The target is a putative endonuclease from Bacteroidota.

Target sequence: MIYSVYILYSDTSDRYYIGHTGNVEKRLYEHNNPEVQTKYTSKYLPWRIVAHIEVSQDRGEAMKLERFIKQQKSRNFIESLIANQKDIEFIEKLMSSALSKSQ

Starting nanobody, numbered sequentially rather than by an antibody scheme: EVQLVESGGGLVQAGGSLRLSCAASGSISSIFVMGWYRQAPGKQRVVVASIFSKGTIYYSNSVKGRFTISRDNAKNTVYLQMNSLKPEDTAVYYCWLGDYSTPDYWGQGTQVTVSS

Structure prediction before any mutation:
């Protein structure tokens, strides 16, 4: 099982949401389904996935990457990540930064 | 399903200009982000420029100020105007659509060669 970090976008509110999961399609369904909505994400329906970064079989590494992205507190950082999500070297540097900082 | 066809590549002298086009077979108005990646010989594919559906534009530092990305939703086309070309810009340029809810869509690539 590969854990991923994902970024959601809400067209209605122009907001991003960052999370991690072992199943991105199931997680998107949960965010958009009234029966399983979280209190935060239910305010800004609907959501669509705009980035998906496969991390590893270690959930802890995905959690560290998620936390690292959130700690930047920067919309510009999120948008650069979305633009670079298919750049292997960028993603490797991002991962290295996220895992190193948590030490 | 969306198919992408790049065009506009070629051989140009340093300092010259080229305009790349990426025509999509379907509507691009709902696609969140579109852009261009490039791959130089022996190197990994890297971002060049991206344009978001909401209008935000991202440029890599190596092309900022020289390249301009745009999209025409009516023609389902994304453009890359490349000015002040340098030999370092020599690469295969790929059009890309970033909408995870559909499979990643990549074009076949168009060669750009900048001679000194």
């Amino acid at each position: 099982m590969i854990y991923s970090v994902y970024i959601l976008y809400s067209d209605t509110s122009d907001r991003y949401y960052i999370g991690h999961t072992g199943n991105v399609e199931k997680r998107l369904y949960e965010h958009n389904n009234p029966e399983v909505q979280t209190k935060y994400t239910s305010k800004y329906l609907p959501w669509r996935i705009v980035a998906h970064i496969e991390v590893s079989q270690d959930r802890g590494e995905a959690m560290k990457l998620e936390r690292f992205i959130k700690q930047q507190k920067s919309r510009n950082f999120i948008e650069s990540l979305i633009a670079n999500q298919k750049d292997i070297e960028f993603i490797e540097k991002l991962m290295s930064s996220a895992l190193s900082k948590s030490q | 399903e969306v198919q992408l066809v790049e065009s506009g590549g070629g051989l140009v002298q340093a300092g010259g200009s080229l305009r790349l086009s990426c025509a999509a077979s379907g509507s691009i108005s709902s696609i969140f982000v579109m852009g261009w990646y490039r791959q130089a010989p022996g190197k990994q594919r890297v971002v060049v420029a991206s344009i978001f559906s909401k209008g935000t534009i991202y440029y890599s530092n190596s092309v900022k100020g020289r390249f301009t990305i745009s999209r025409d939703n009516a023609k389902n086309t994304v453009y890359l105007q490349m000015n002040s070309l340098k030999p370092e810009d020599t690469a295969v340029y790929y059009c890309w659509l970033g909408d995870y809810s559909t499979p990643d869509y990549w074009g076949q690539g168009t060669q750009v060669t900048v001679s000194s």

All structures and outcomes here are computed predictions, and nothing has been measured.

## Trial 1

Problem: The starting design is the first reference. What does F52→Y in the binder's CDR2 do?

Solution: It ranks far worse. F52 rests against target E79 and I82, whereas the variant cannot be placed reliably. The added hydroxyl may not fit at the tip of a rigid ring, but no dependable contacts confirm this.

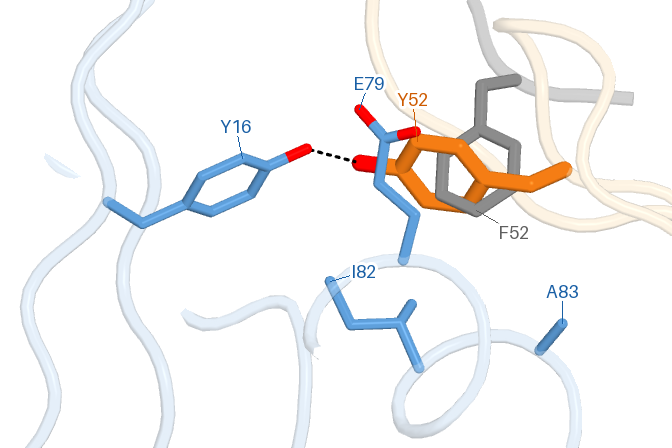
F52→Y, with the old side chain gray, the new one orange, and target Y16, E79, I82 and A83 blue. These views use one predicted model apiece and draw its polar contacts as dashes; some don't hold up in repeat predictions, and the text doesn't count them.

## Trial 2

Problem: How do the CDR2 swaps T56→Y and Y58→I fare together?

Solution: Predicted affinity is far lower. In the reference, T56 grazes target E79, while Y58 lies against target S80 and A83 and hydrogen-bonds to N84. An isoleucine side chain cannot make that bond, but the variant's binding mode is uncertain and either swap could be responsible.

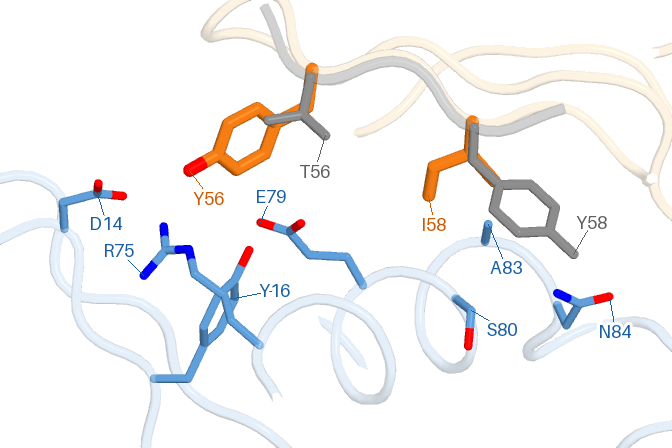
Y58→I and T56→Y, overlaid on the earlier design's pose, near target E79, S80, A83 and N84.

## Trial 3

Problem: What follows from Y58→K in CDR2 with S101→V in CDR3?

Solution: The pair is predicted to boost binding and becomes the reference. K58 trades tyrosine's hydrogen bond to target N84 for bonds to N76 and S80, and lies along E79 and A83. S101 has no lasting contact, whereas V101 nestles against target I49, A51 and H52.

Binder D99 also gains a salt bridge to target R48, while binder F32, K54 and Y100 lose some packing. Lysine's reach plausibly suits the polar helix face, and valine's nonpolar branches the strand, but their shares cannot be separated.

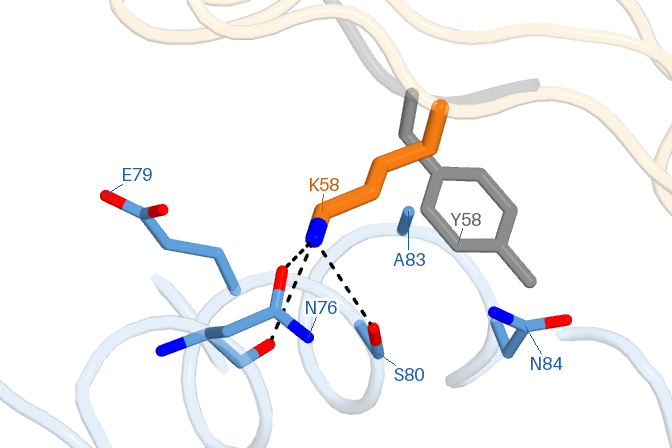
Y58→K beside target N76, E79, S80, A83 and N84.

## Trial 4

Problem: What happens with S50→W in CDR2 and V101→S in CDR3?

Solution: The variant scores far below the reference, with no trustworthy placement on the target. It removes the valine that covers target I49, A51 and H52, and puts a large ring where S50 only brushes target A83. Since the starting design docks with S101, crowding by tryptophan is a reasonable suspicion.

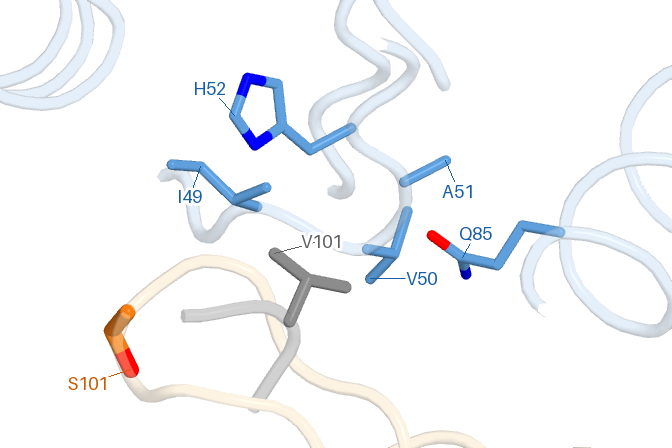
V101→S, overlaid on the earlier design's pose, near target I49, V50, A51 and H52.

## Trial 5

Problem: How does F32→L in CDR1, combined with S50→H in CDR2, compare?

Solution: The predicted effect is strongly negative. F32 sits among target Y9, Y16, V50 and I82, and S50 is just within reach of target A83. Leucine may fill the aromatic pocket poorly, or histidine may crowd the helix. The modelled complex is too uncertain to decide.

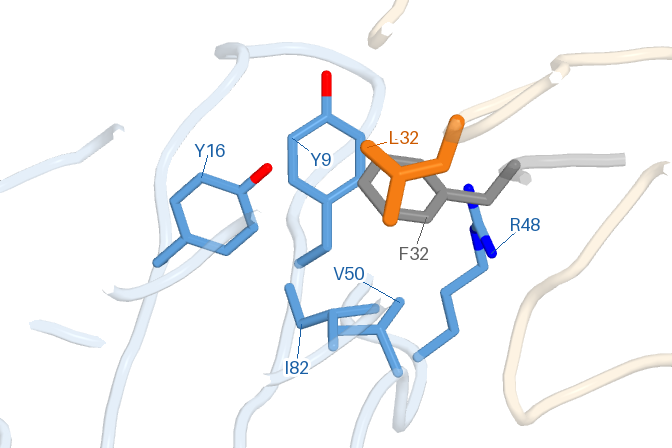
F32→L among target Y9, Y16, R48, V50 and I82.

## Trial 6

Problem: What is the effect of G98→R alone, in CDR3?

Solution: It ranks worse. G98 skims target I49, V50 and Q85. Arginine leans on V50 and hydrogen-bonds to its backbone and to Q85, but also brings positive charge near target K86. Repulsion and the cost of partly burying a charge may outweigh the new bonds.

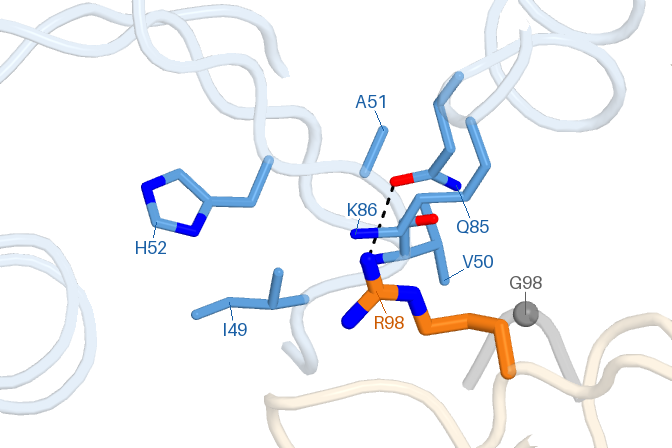
G98→R near target I49, V50, Q85 and K86.

## Trial 7

Problem: What is the effect of G98→L at the same CDR3 position?

Solution: Predicted affinity is higher, and L98 joins the reference. Leucine settles against target V50, which glycine hardly reaches. Binder V47, Y100 and V101 also gain packing against target D87, R48 and V50, respectively. Arginine reaches V50 too, so the comparison suggests that this space rewards filling with an uncharged, hydrophobic side chain.

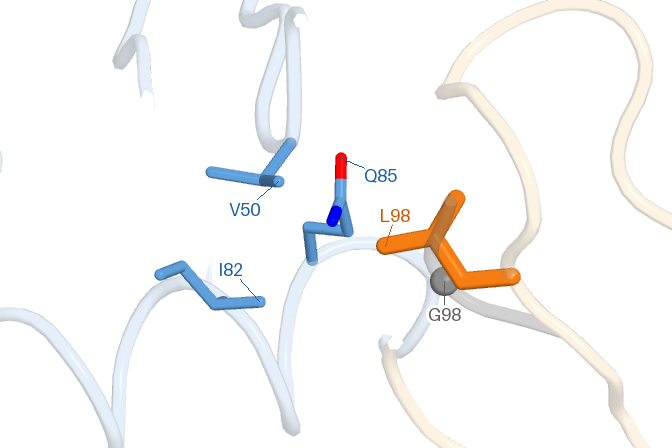
G98→L beside target V50, I82 and Q85.

## Trial 8

Problem: How does the design respond to F32→Y in CDR1?

Solution: The swap is predicted to diminish binding. Tyrosine keeps the ring's contacts with target Y9, Y16, R48, V50 and I82 and adds a hydrogen bond to Y16, while binder V101 loses touch with target H52. The new bond may not repay the cost of stripping water from a hydroxyl in a largely nonpolar pocket.

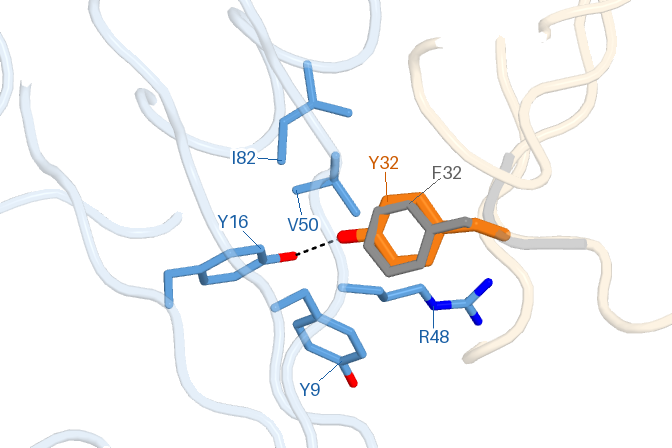
F32→Y among target Y9, Y16, R48, V50 and I82.

## Trial 9

Problem: Where do S50→F and K54→A, both in CDR2, leave the design?

Solution: It scores far below the reference. F50 presses on target A83, which serine only grazes, while position 54 stays marginal to target Y9 and D14. Binder framework residues Y37, V46 and V47 all lose contacts with target D87. Bulk at 50 may lever the framework away, although this trial does not isolate that swap.

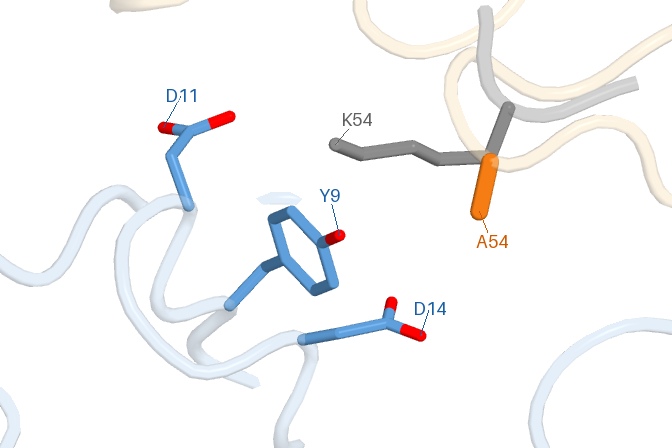
K54→A near target Y9, D11 and D14.

## Trial 10

Problem: What do the adjacent CDR3 swaps D99→E and Y100→T do?

Solution: They rank better, and both pass into the reference. D99 has only a glancing contact with target R48 at this stage, whereas E99 hydrogen-bonds to it through its own backbone. T100 rests on R48, as tyrosine does. Because the new bond uses the main chain, the gain may reflect a better-seated loop, and neither swap can claim it alone.

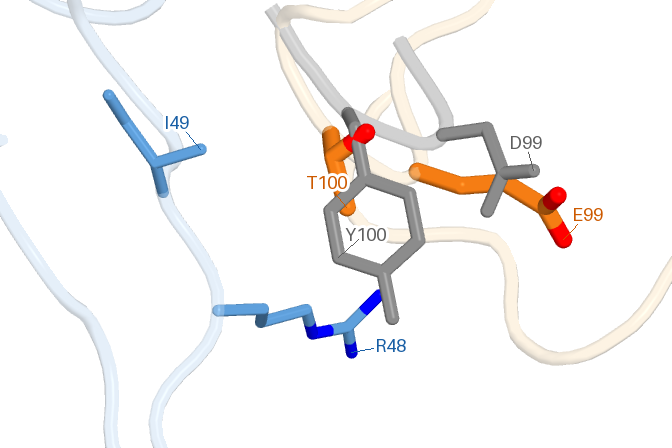
Y100→T and D99→E beside target R48 and I49.

## Trial 11

Problem: What comes of F52→R in CDR2 with T102→H in CDR3?

Solution: Predicted affinity is about the same, so the reference stands. R52 gives up the ring's packing against target E79, I82 and A83 and approaches the like-charged R75. Binder K58 also loses its bond to the backbone of target N76. Meanwhile H102 hydrogen-bonds to target H52, where threonine merely brushes target I49. Gains and losses may cancel.

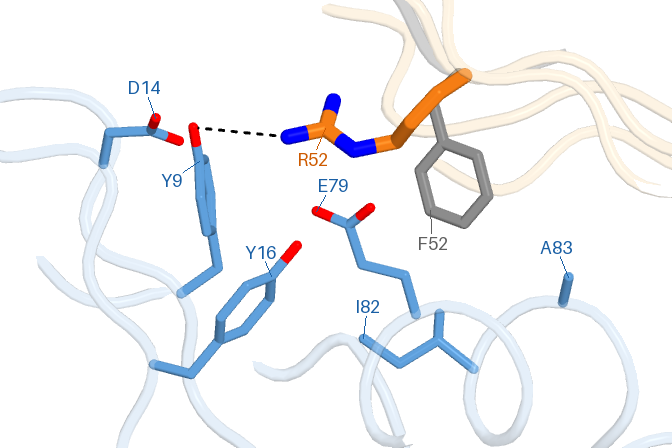
F52→R near target Y16, E79, I82 and A83.

## Trial 12

Problem: How do the charge swaps E99→K and V101→D in CDR3 fare?

Solution: They score level with the reference and are not kept. K99 retains the backbone bond to target R48, suggesting that its charge is secondary. D101 preserves valine's main-chain bond to target I49 and its packing against I49 and A51, but exchanges packing against V50 and H52 for a hydrogen bond to H52. That bond may offset the losses, which include a hydrogen bond from binder S30 to target R48.

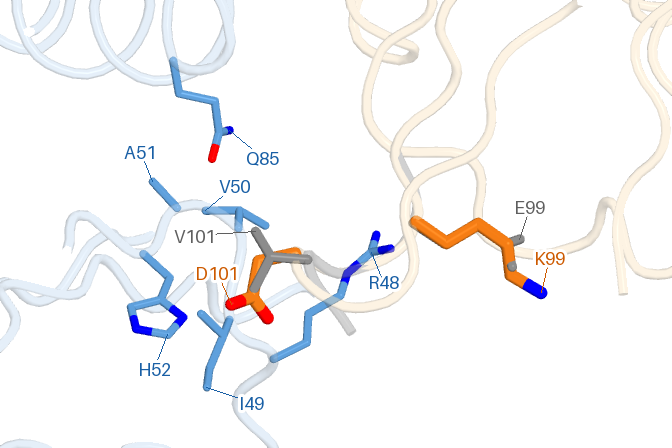
V101→D and E99→K along target R48, I49, V50, A51 and H52.

## Trial 13

Problem: What results from K58→R in CDR2 plus V101→A in CDR3?

Solution: The predicted effect is roughly neutral, leaving the reference in place. R58 still hydrogen-bonds to target N76 and lies against E79 and S80, but lacks lysine's bonds to S80 and the N76 backbone. A101 keeps the main-chain bond to target I49 and loses target H52, which binder T102 now touches. Both replacements seem to preserve much of the original role.

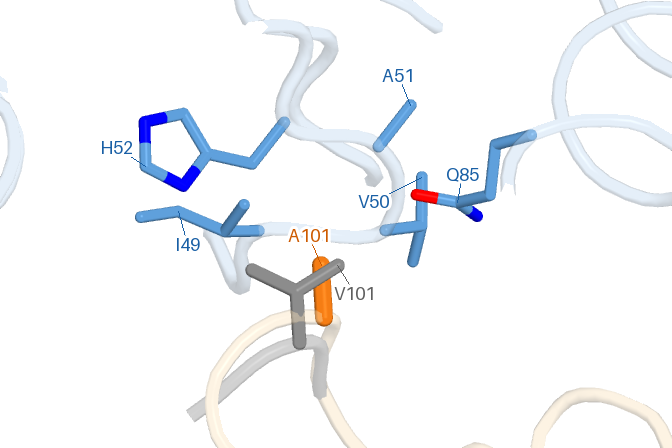
V101→A beside target I49, V50, A51 and H52.

## Trial 14

Problem: What does T100→S, which removes a methyl group in CDR3, do?

Solution: The ranking hardly moves, and T100 stays. Threonine rests on target R48, while serine touches the neighbouring I49 instead. The methyl group appears to contribute little.

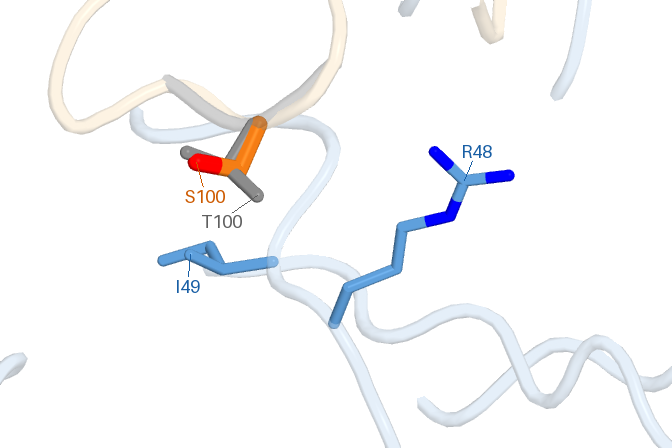
T100→S beside target R48 and I49.

## Trial 15

Problem: How does the CDR2 pair S50→L and K54→S compare?

Solution: Predicted affinity is lower. L50 makes fuller contact with target A83 than serine does, but S54 cannot keep the salt bridge that K54 forms with target D14 in this reference. Binder Y37 loses its hold on target K86 and D87, although binder Q44 gains a hydrogen bond to D87. Both the missing charge pair and a framework displaced by bulk at 50 could contribute.

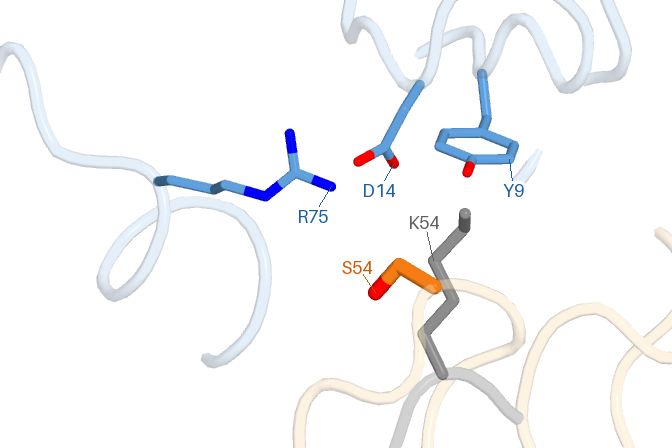
K54→S near target Y9, D14 and R75.

## Trial 16

Problem: What happens when S30→R in CDR1 accompanies F52→L in CDR2?

Solution: The variant ranks alongside the reference and is set aside. R30 keeps serine's backbone bond to target R48 and adds a salt bridge to target D11, though it brings its charge close to R48. L52 touches target E79 but no longer I82 or A83. The salt bridge may compensate for the thinner packing.

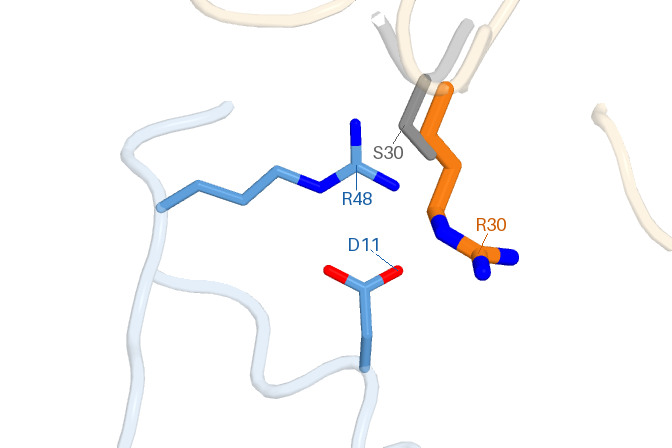
S30→R with target D11 and R48.

## Trial 17

Problem: Where do T100→R and V101→A in CDR3 place the design?

Solution: Predicted binding is essentially unchanged, as is the reference. R100 only skims target R48 and I49, losing threonine's packing. A101 lets go of target H52 but retains I49, V50, A51 and the main-chain bond. The salt bridge from binder K54 to target D14 also disappears, which suggests that it is dispensable.

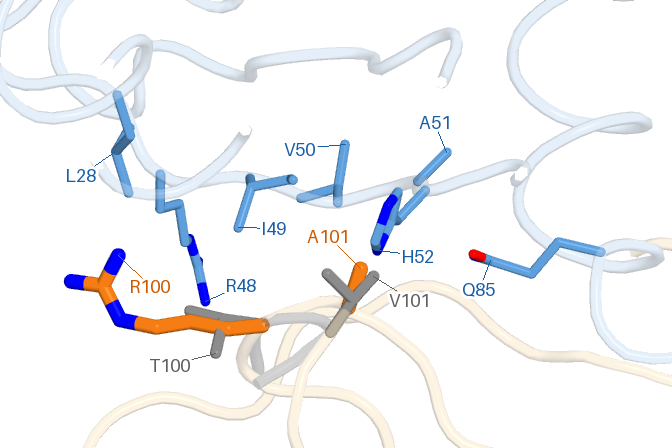
V101→A and T100→R along target R48, I49, V50, A51 and H52.

## Trial 18

Problem: What is the outcome of L98→P with T102→R, both in CDR3?

Solution: The pair is predicted to diminish binding sharply. P98 loses leucine's close fit against target V50, and the backbone bonds from binder E99 and V101 to target R48 and I49 vanish. Binder V47 also leaves target N84. R102 replaces a faint contact with target I49 by a salt bridge to target E25, and some packing appears elsewhere.

Proline's constrained backbone may bend the loop away from the strand, or arginine may draw it toward E25.

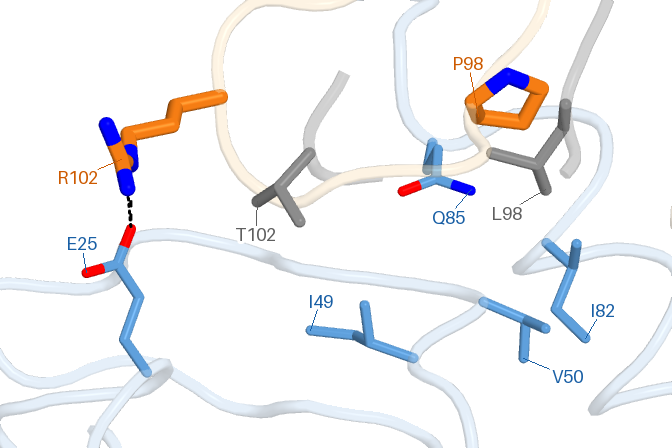
L98→P and T102→R near target E25, I49, V50, I82 and Q85.

## What the predictions favor

The best design is the reference established in trial 10. It carries Y58→K, G98→L, D99→E, Y100→T and S101→V, ranks far better than the start, and has a confidently predicted interface.

Final sequence: EVQLVESGGGLVQAGGSLRLSCAASGSISSIFVMGWYRQAPGKQRVVVASIFSKGTIKYSNSVKGRFTISRDNAKNTVYLQMNSLKPEDTAVYYCWLLETVTPDYWGQGTQVTVSS

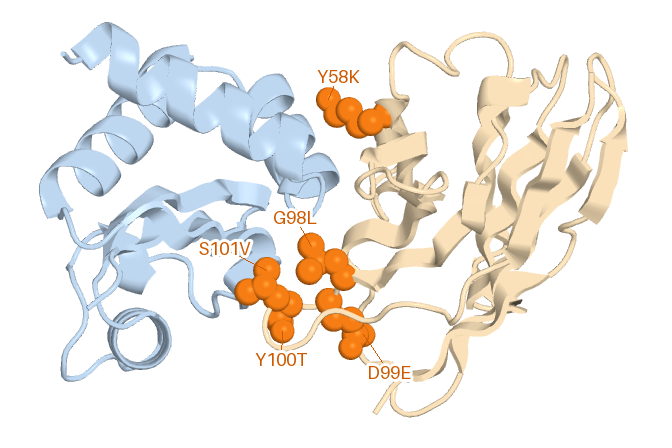
The final complex, with the target pale blue, the binder pale orange and side chains that differ from the start as orange spheres.

The predictions favor hydrophobic packing around target V50, with binder F32 in the pocket lined by target Y9, Y16 and I82, and binder L98 against V50 itself. They also favor a CDR3 whose backbone bonds to target R48 and I49 from positions 99 and 101. Side chains at 99 to 101 can vary considerably while those bonds persist.

In CDR2, the preference is for a long hydrogen-bond donor at 58, lysine or arginine, reaching target N76, and for a small serine at 50. Binder F52 covers the target helix, although leucine and arginine are tolerated alongside other swaps. Binder Y37, V46, V47, W96, D104 and W106 hold the target stretch from A83 to D87 through packing, hydrogen bonds and a salt bridge to K86, but no trial varies them.

The predictions disfavor tyrosine at binder positions 32 and 52 and arginine at 98. Bulk at 50 and proline at 98 also look unfavorable, though that evidence comes only from paired swaps. An extra hydrogen bond or salt bridge seems worth little here if it comes with a disturbed CDR3 backbone or framework contact.